Side-chain changes in a minibinder against a UBC-like protein

A loop tryptophan, lying beside a largely hydrophobic helix, marked the site on the target, a UBC-like protein from Opisthokonta. All structures and binding outcomes described here were computed, not measured.

Target sequence: MSKLKLNDKNPSIKRILRELKDLNENPSSQFCVEALEDNLFDLHFTILGPQGTEFETGRYHGRIVLPNEYPFKPPNIMLLTPNGRFQLFTKICLSITGYHPEFWQPAWGIRTVLVALISFLNEKAEGAIGGIDTSKEERQRLAKL

Starting minibinder, 64 residues: LSEEIKELLRRLARLNSEFREFAKNPEKGFQYYKKEYGLNEAEFKGLLQMLLKYFEYKERKRRQ

A model of the two together, with the target as the first chain:
Amino acid sequence: MSKLKLNDKNPSIKRILRELKDLNENPSSQFCVEALEDNLFDLHFTILGPQGTEFETGRYHGRIVLPNEYPFKPPNIMLLTPNGRFQLFTKICLSITGYHPEFWQPAWGIRTVLVALISFLNEKAEGAIGGIDTSKEERQRLAKL
Amino acid sequence: LSEEIKELLRRLARLNSEFREFAKNPEKGFQYYKKEYGLNEAEFKGLLQMLLKYFEYKERKRRQ
Repeated sequence: MSKLKLNDKNPSIKRILRELKDLNENPSSQFCVEALEDNLFDLHFTILGPQGTEFETGRYHGRIVLPNEYPFKPPNIMLLTPNGRFQLFTKICLSITGYHPEFWQPAWGIRTVLVALISFLNEKAEGAIGGIDTSKEERQRLAKL
Repeated sequence: LSEEIKELLRRLARLNSEFREFAKNPEKGFQYYKKEYGLNEAEFKGLLQMLLKYFEYKERKRRQ
């Protein structure tokens, strides 16, 4: 592959680089995101538990794995730290992830997926793949770690 | 804010009461998400679309 022509020949890389630049230029205190140095399709993130919830004070690390066809196919997202809401190292079933690709829209992006994940921390799993239901006390205990 | 975003908020408010206040004051809701998460208007619209798909899917499964 030509170094100069990777972005021109792979529109997914161009899109990912544009999104990463935008995330850097418009930061949030509620999360951070970083691609692996040698793999732009493997993103690592940290999110803070929303204020006023049982996840408050929690810091949750996770991964977003972008398919080669991104943004035309949905990302996969998972958490890597104990949280009491989602199984670890397991693809999380959101309406916009790889379990339901028919719901995905290419205009959606990394920032909006992360904000959606933060929003879904408070939603009960109700049997969704990758979700678990635990007590408020256990979730608060995990948030303090 | 576009009329599309306002309509998305109204639809969300019918499915989840937590969005009722945002539907009454969409600009205030947008400014909150912009300040907290850095969302621009297009990203906010995308978030609302994602949330709407999620709650519509849950409602359909609950009925089945």

The binder's fourth helix lay across that tryptophan, target Trp108, and extended toward target Phe120 and the acidic loop residues Glu123 and Glu126. Its third helix met target Phe31 and Val115. Each step introduced two binder mutations into the parent, the best design up to that point.

Step 1. Tyr37Glu with Glu43Asp was predicted to bind far more weakly than the parent. Tyr37 had rested against target Gln30, Phe31, Val115 and Ile118, and Glu43 had formed a salt bridge with target Arg111. No reliable pose emerged. A charge on that mostly nonpolar patch, or a shorter reach to the arginine, could have been responsible.

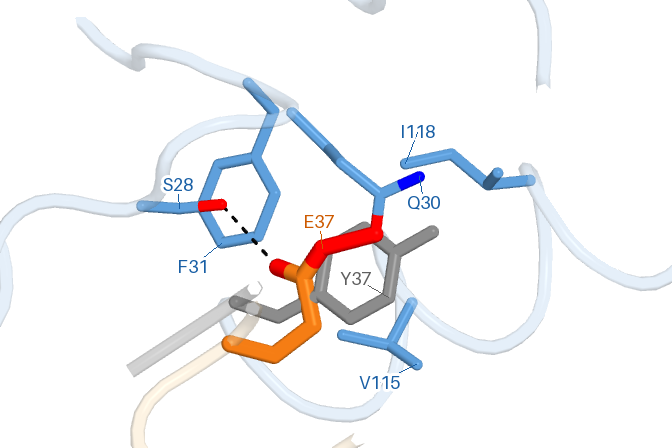
Tyr37Glu near target Phe31, Val115 and Ile118, with the old side chain gray, the new one orange and target residues blue. The close-ups each come from a single predicted structure, whose polar contacts are dashed; the text goes by what most predictions agree on, which may be fewer bonds.

Step 2. Asn16Leu with Glu36Met underperformed severely in silico. Asn16 had only grazed target Glu123, while Glu36 had made a backbone hydrogen bond to target Ser28. These sparse contacts did not explain why the variant could not be placed with confidence.

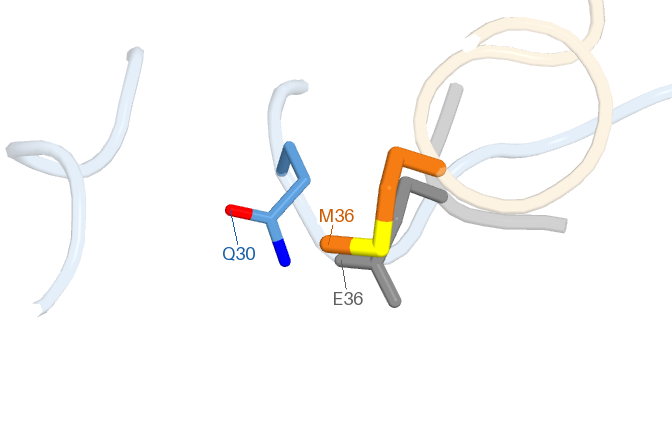
Glu36Met beside target Gln30.

Step 3. Gly46Leu and Lys58His gave much weaker predicted binding, with no dependable pose. Gly46 had sat at the edge of target Trp108, where leucine may not have fitted. Lys58 had paired with target Glu123 and Glu126, a role poorly suited to the shorter, mostly neutral histidine.

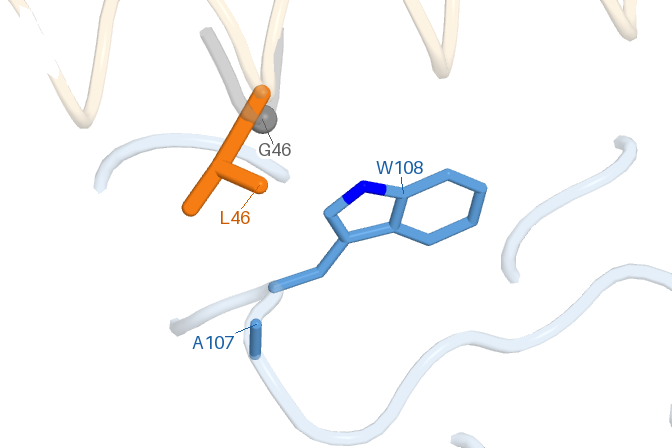
Gly46Leu beside target Ala107 and Trp108.

Step 4. Glu43Ile with Tyr54Gln also fell far below the parent in silico, and its position on the target was uncertain. Isoleucine could not keep the salt bridge to target Arg111, and glutamine lacked the ring that Tyr54 had laid against target Phe120 and Glu123. Either loss might have mattered.

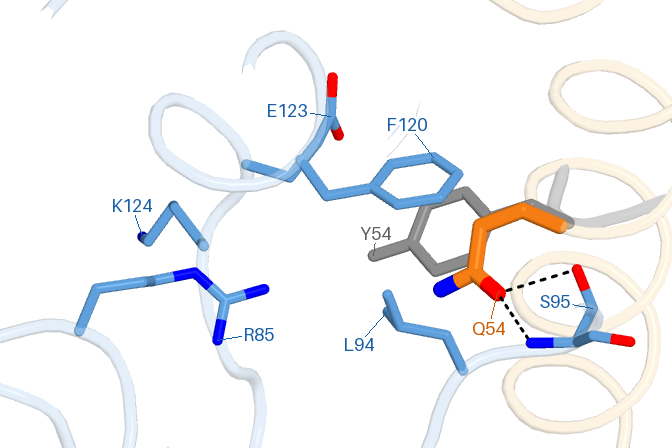
Tyr54Gln near target Ser95, Phe120 and Glu123.

Step 5. Lys53Met with Lys58Arg was predicted to bind more tightly and became the parent. Lys53 had only brushed target Ser95 and Trp108, whereas methionine nestled against Ile96, Phe103 and Trp108. Its flexible, uncharged chain plausibly suited this hydrophobic cluster. Arg58 kept the salt bridge to target Glu123 and now lay against Glu126 without one. The gain could not be assigned to either mutation alone.

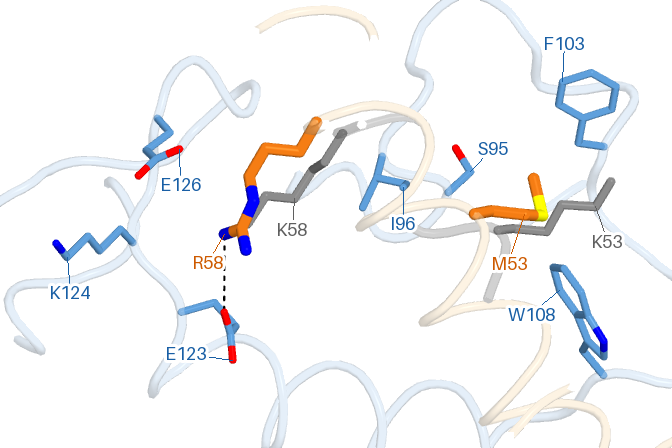
Lys53Met and Lys58Arg with target Ile96, Phe103, Trp108, Glu123 and Glu126.

Step 6. Tyr37Trp with Tyr57Phe greatly underperformed the new parent in silico, yielding no trustworthy pose. Tryptophan may have been too bulky for the patch around target Phe31 and Val115. Tyr57 had leaned on target Tyr99 and hydrogen-bonded to it, and phenylalanine offered no hydroxyl.

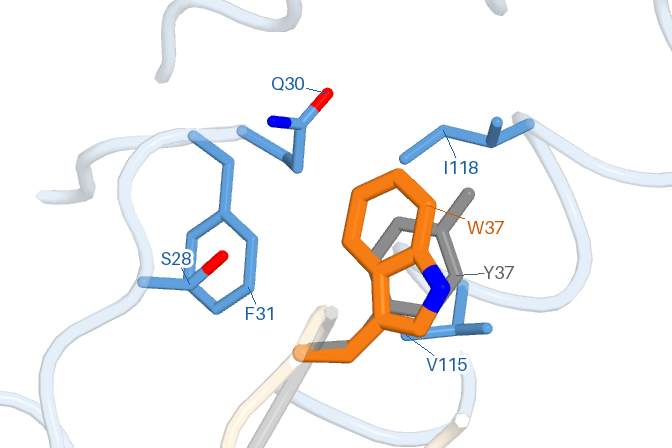
Tyr37Trp near target Phe31, Val115 and Ile118.

Step 7. For Glu43Phe with Leu47Phe, predicted binding was far weaker and the complex ill-defined. The first mutation removed the acid paired with target Arg111. The second put a rigid ring where leucine had fitted against target Val115 and Ala116, possibly crowding the two helices.

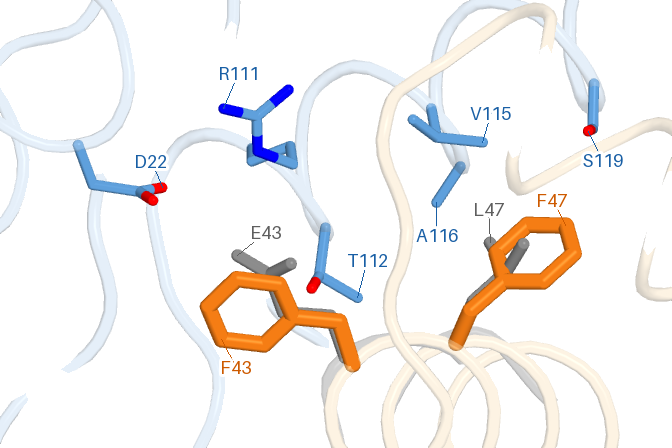
Glu43Phe and Leu47Phe near target Arg111, Val115 and Ala116.

Step 8. Gln49Arg with Met50Gln underperformed by a wide margin in silico, and no convincing pose was found. Gln49 had both touched and hydrogen-bonded to target Trp108, while Met50 had lain among Trp108, Thr112 and Val113. Arginine may have disturbed the first contact, or a polar amide may have been costly to bury at the second.

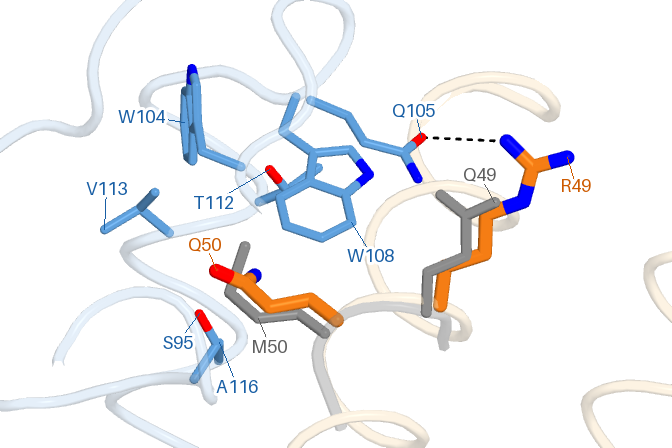
Gln49Arg and Met50Gln near target Trp108, Thr112 and Val113.

Step 9. Tyr37Gln with Arg58Val was predicted to bind much more weakly, again without a credible pose. The variant gave up both the ring covering target Phe31, Val115 and Ile118 and the positive charge facing target Glu123. Their separate costs were unresolved.

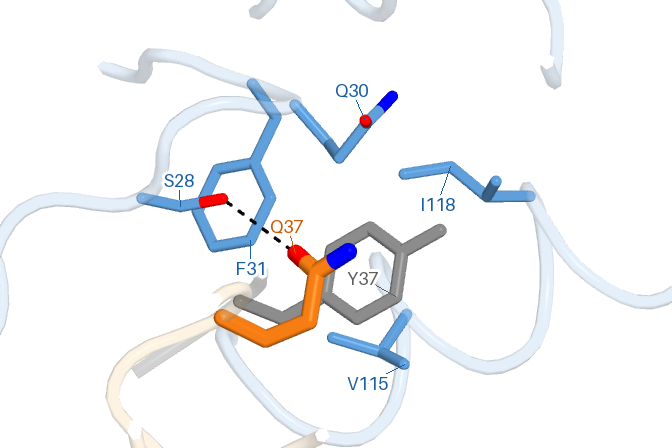
Tyr37Gln near target Phe31, Val115 and Ile118.

Step 10. Leu39Met with Tyr54His outperformed the parent in silico and was carried forward. Met39 kept leucine's contacts with target Arg111 and Val115 and added Thr112. In the parent, Tyr54 had rested only on target Phe120. Histidine retained that contact, also met Glu123, and hydrogen-bonded to Ser95 and Glu123, suggesting that a compact polar ring suited this mixed surface. Elsewhere, binder Glu36 gained a hydrogen bond to target Gln30, and binder Glu18 no longer sat near the like-charged Glu123. Binder Arg58 settled against Glu123 but approached target Arg85, while binder Phe55 drew away from Glu123. Neither mutation was tested alone.

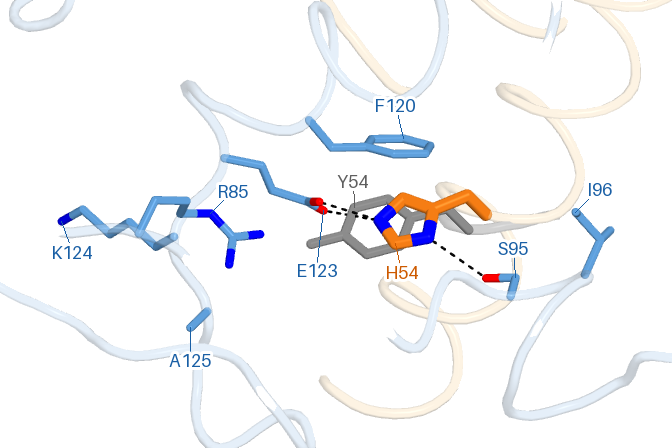
Tyr54His with target Ser95, Phe120 and Glu123.

Step 11. Leu47Glu with Phe55Pro weakened predicted binding drastically, leaving the pose in doubt. Glutamate put a charge where leucine had met target Val115 and Ala116. Phe55 had scarcely contacted the target, but proline could have distorted the binder's main interface helix.

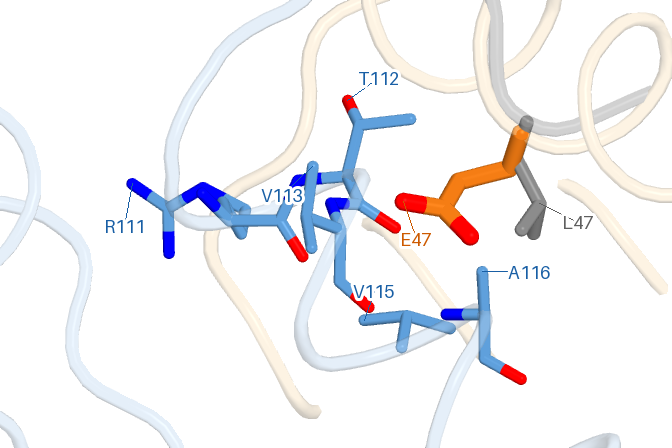
Leu47Glu near target Val115 and Ala116, with the variant laid onto the earlier design's pose.

Step 12. Glu36Asn with Phe55Tyr performed about as well as the parent in silico and was not retained. Asn36 kept the backbone hydrogen bond to target Ser28 but lost the bond to Gln30. Tyr55 only skimmed target Phe120 and Glu123, remaining peripheral like the phenylalanine.

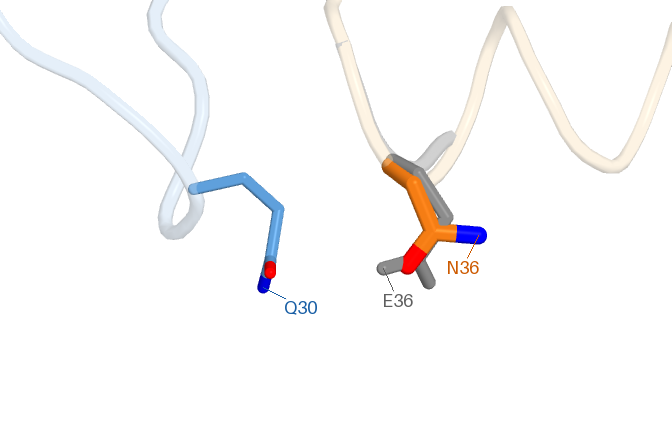
Glu36Asn beside target Gln30.

Step 13. Glu36Asn with Ala42Asp left predicted binding essentially unchanged. Neither residue at binder position 42 made lasting contact with the target. The bond to target Gln30 was again lost without evident cost, suggesting that it was dispensable.

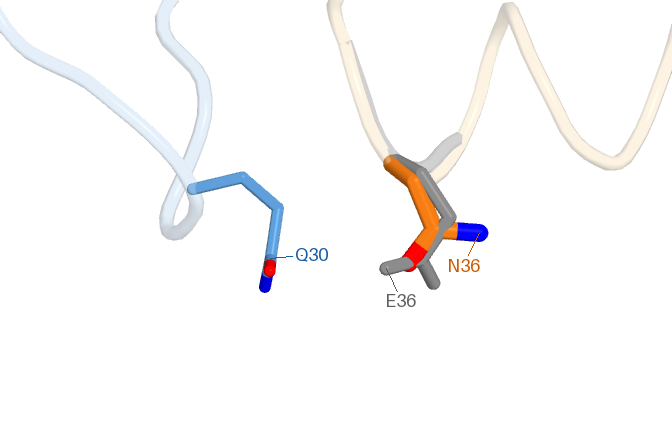
Glu36Asn next to target Gln30.

Step 14. Lys35Arg with Glu36Asn roughly matched the parent in silico. Binder position 35 kept its charge and stayed clear of the target. Asn36 again preserved the bond to target Ser28, which ran through the backbone.

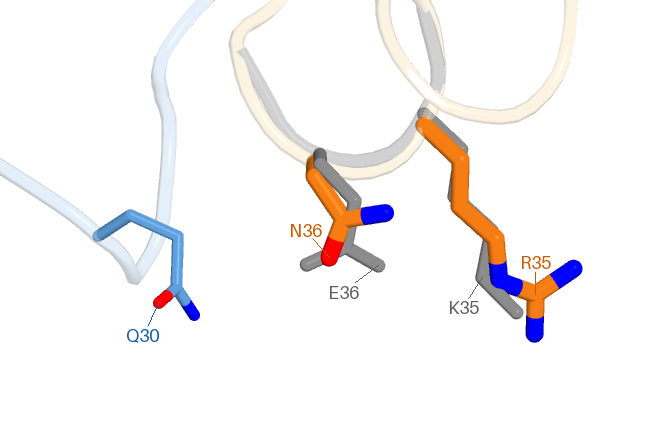
Lys35Arg and Glu36Asn with target Gln30.

Step 15. Asn16Thr with Lys35Arg made no clear difference to predicted binding. Neither position engaged the target steadily before or after. Binder Phe55 regained contact with target Glu123, to no apparent benefit.

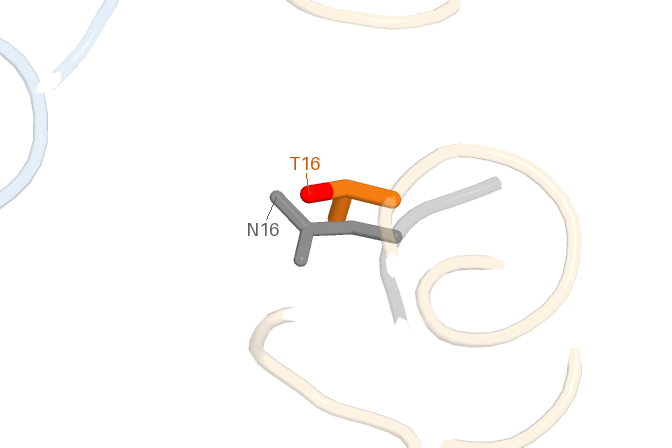
Asn16Thr, with no target residue close enough to be drawn.

Step 16. Glu36Asp with Arg58Asp was predicted to bind more weakly. Arg58 had formed salt bridges with target Glu123 and Glu126 and a hydrogen bond to the Lys124 backbone. Aspartate lost these and set a negative charge near Glu123. Asp36 lost only the bond to target Gln30, as the tolerated asparagine had, so the charge reversal was the likelier cause.

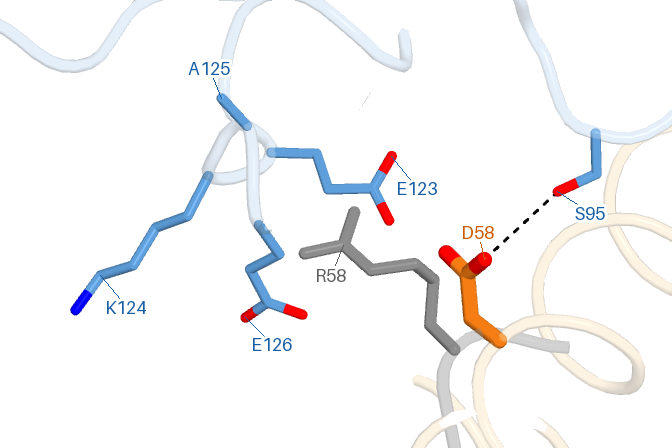
Arg58Asp near target Glu123, Lys124 and Glu126.

Step 17. Ala42Asp with Phe55Tyr was on a par with the parent in silico. Asp42 found no steady partner, and Tyr55 again made only glancing contact with target Phe120 and Glu123.

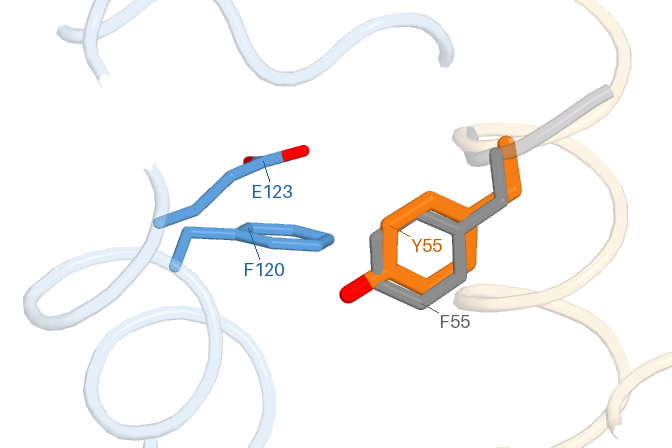
Phe55Tyr near target Phe120 and Glu123.

Step 18. With Tyr37Phe and Phe55Tyr, predicted binding stayed about level. Phe37 still covered target Gln30, Phe31 and Val115 and kept the backbone hydrogen bond to Arg111, although contact with Ile118 lapsed. Tyr55 remained marginal. The hydroxyl at position 37 thus appeared unnecessary.

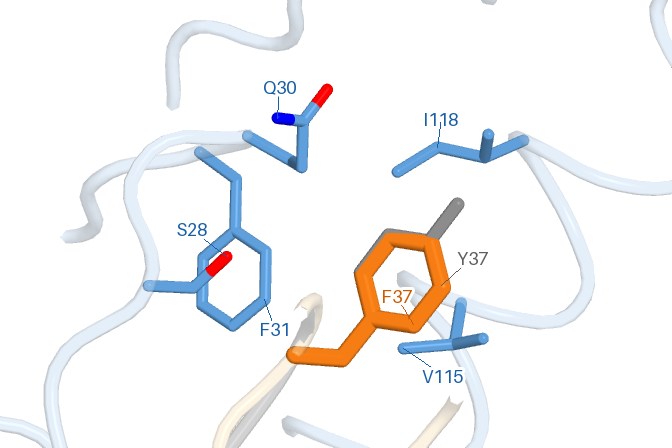
Tyr37Phe near target Gln30, Phe31, Val115 and Ile118.

Step 19. Tyr37Phe with Arg60Lys neither outperformed nor underperformed the parent appreciably in silico. Phe37 reproduced all of the tyrosine's contacts, including target Ile118, and binder position 60 stayed off the interface. Binder Leu47 additionally reached target Thr112. The parent was kept.

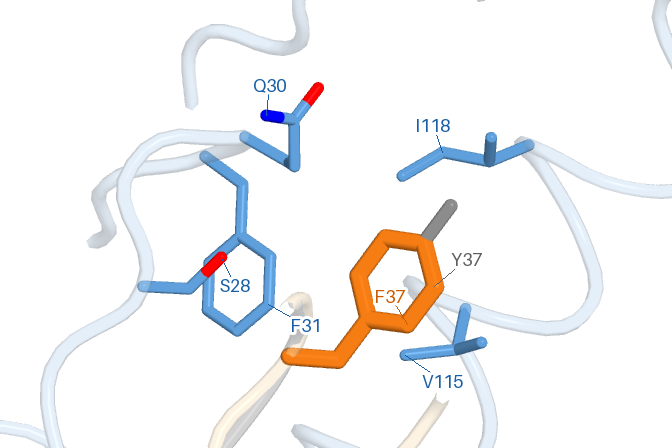
Tyr37Phe with target Phe31, Val115 and Ile118.

The best design was that of step 10, carrying Leu39Met, Lys53Met, Tyr54His and Lys58Arg. It was predicted to bind far more tightly than the starting design, and its interface was modelled with confidence.

Final sequence: LSEEIKELLRRLARLNSEFREFAKNPEKGFQYYKKEYGMNEAEFKGLLQMLLMHFEYRERKRRQ

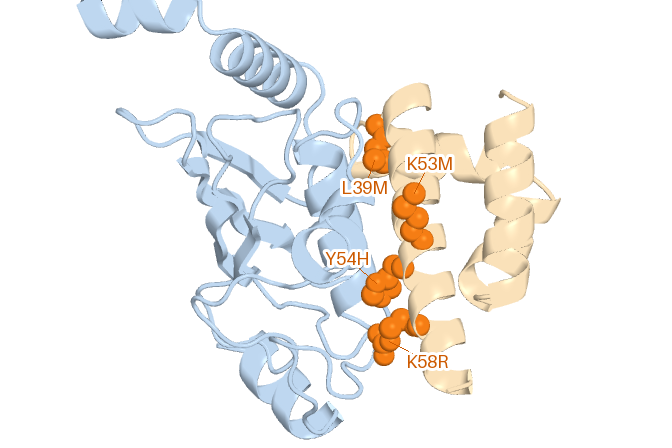
The final complex, with the target pale blue, the binder pale orange and side chains that differ from the start as orange spheres.

Because mutations came in pairs, preferences at single positions remained inferences. The predictions favored flexible nonpolar side chains at the center: binder Met50 and Met53 around target Ile96 and Trp108, with Gln49 hydrogen-bonded to the tryptophan. Along the target helix, they favored binder Met39 and Leu47 against Val115 and Leu51 against Phe120. Binder position 37 suited tyrosine or phenylalanine over target Phe31 and Val115.

At the polar margins, the favored binder residues were Glu43 opposite target Arg111, His54 between Ser95 and Glu123, and Arg58 facing Glu123 and Glu126, with binder Arg62 also pairing with Glu126. Binder positions 35, 42 and 60 tolerated the changes tried, as did 16, 36 and 55 when the change was conservative.

Designs fared worse in silico when they included polar side chains at binder positions 37, 47 or 50, extra bulk at 37, 46 or 47, or proline in the interface helix. The same held for replacing Glu43 or losing the long positive side chain at position 58.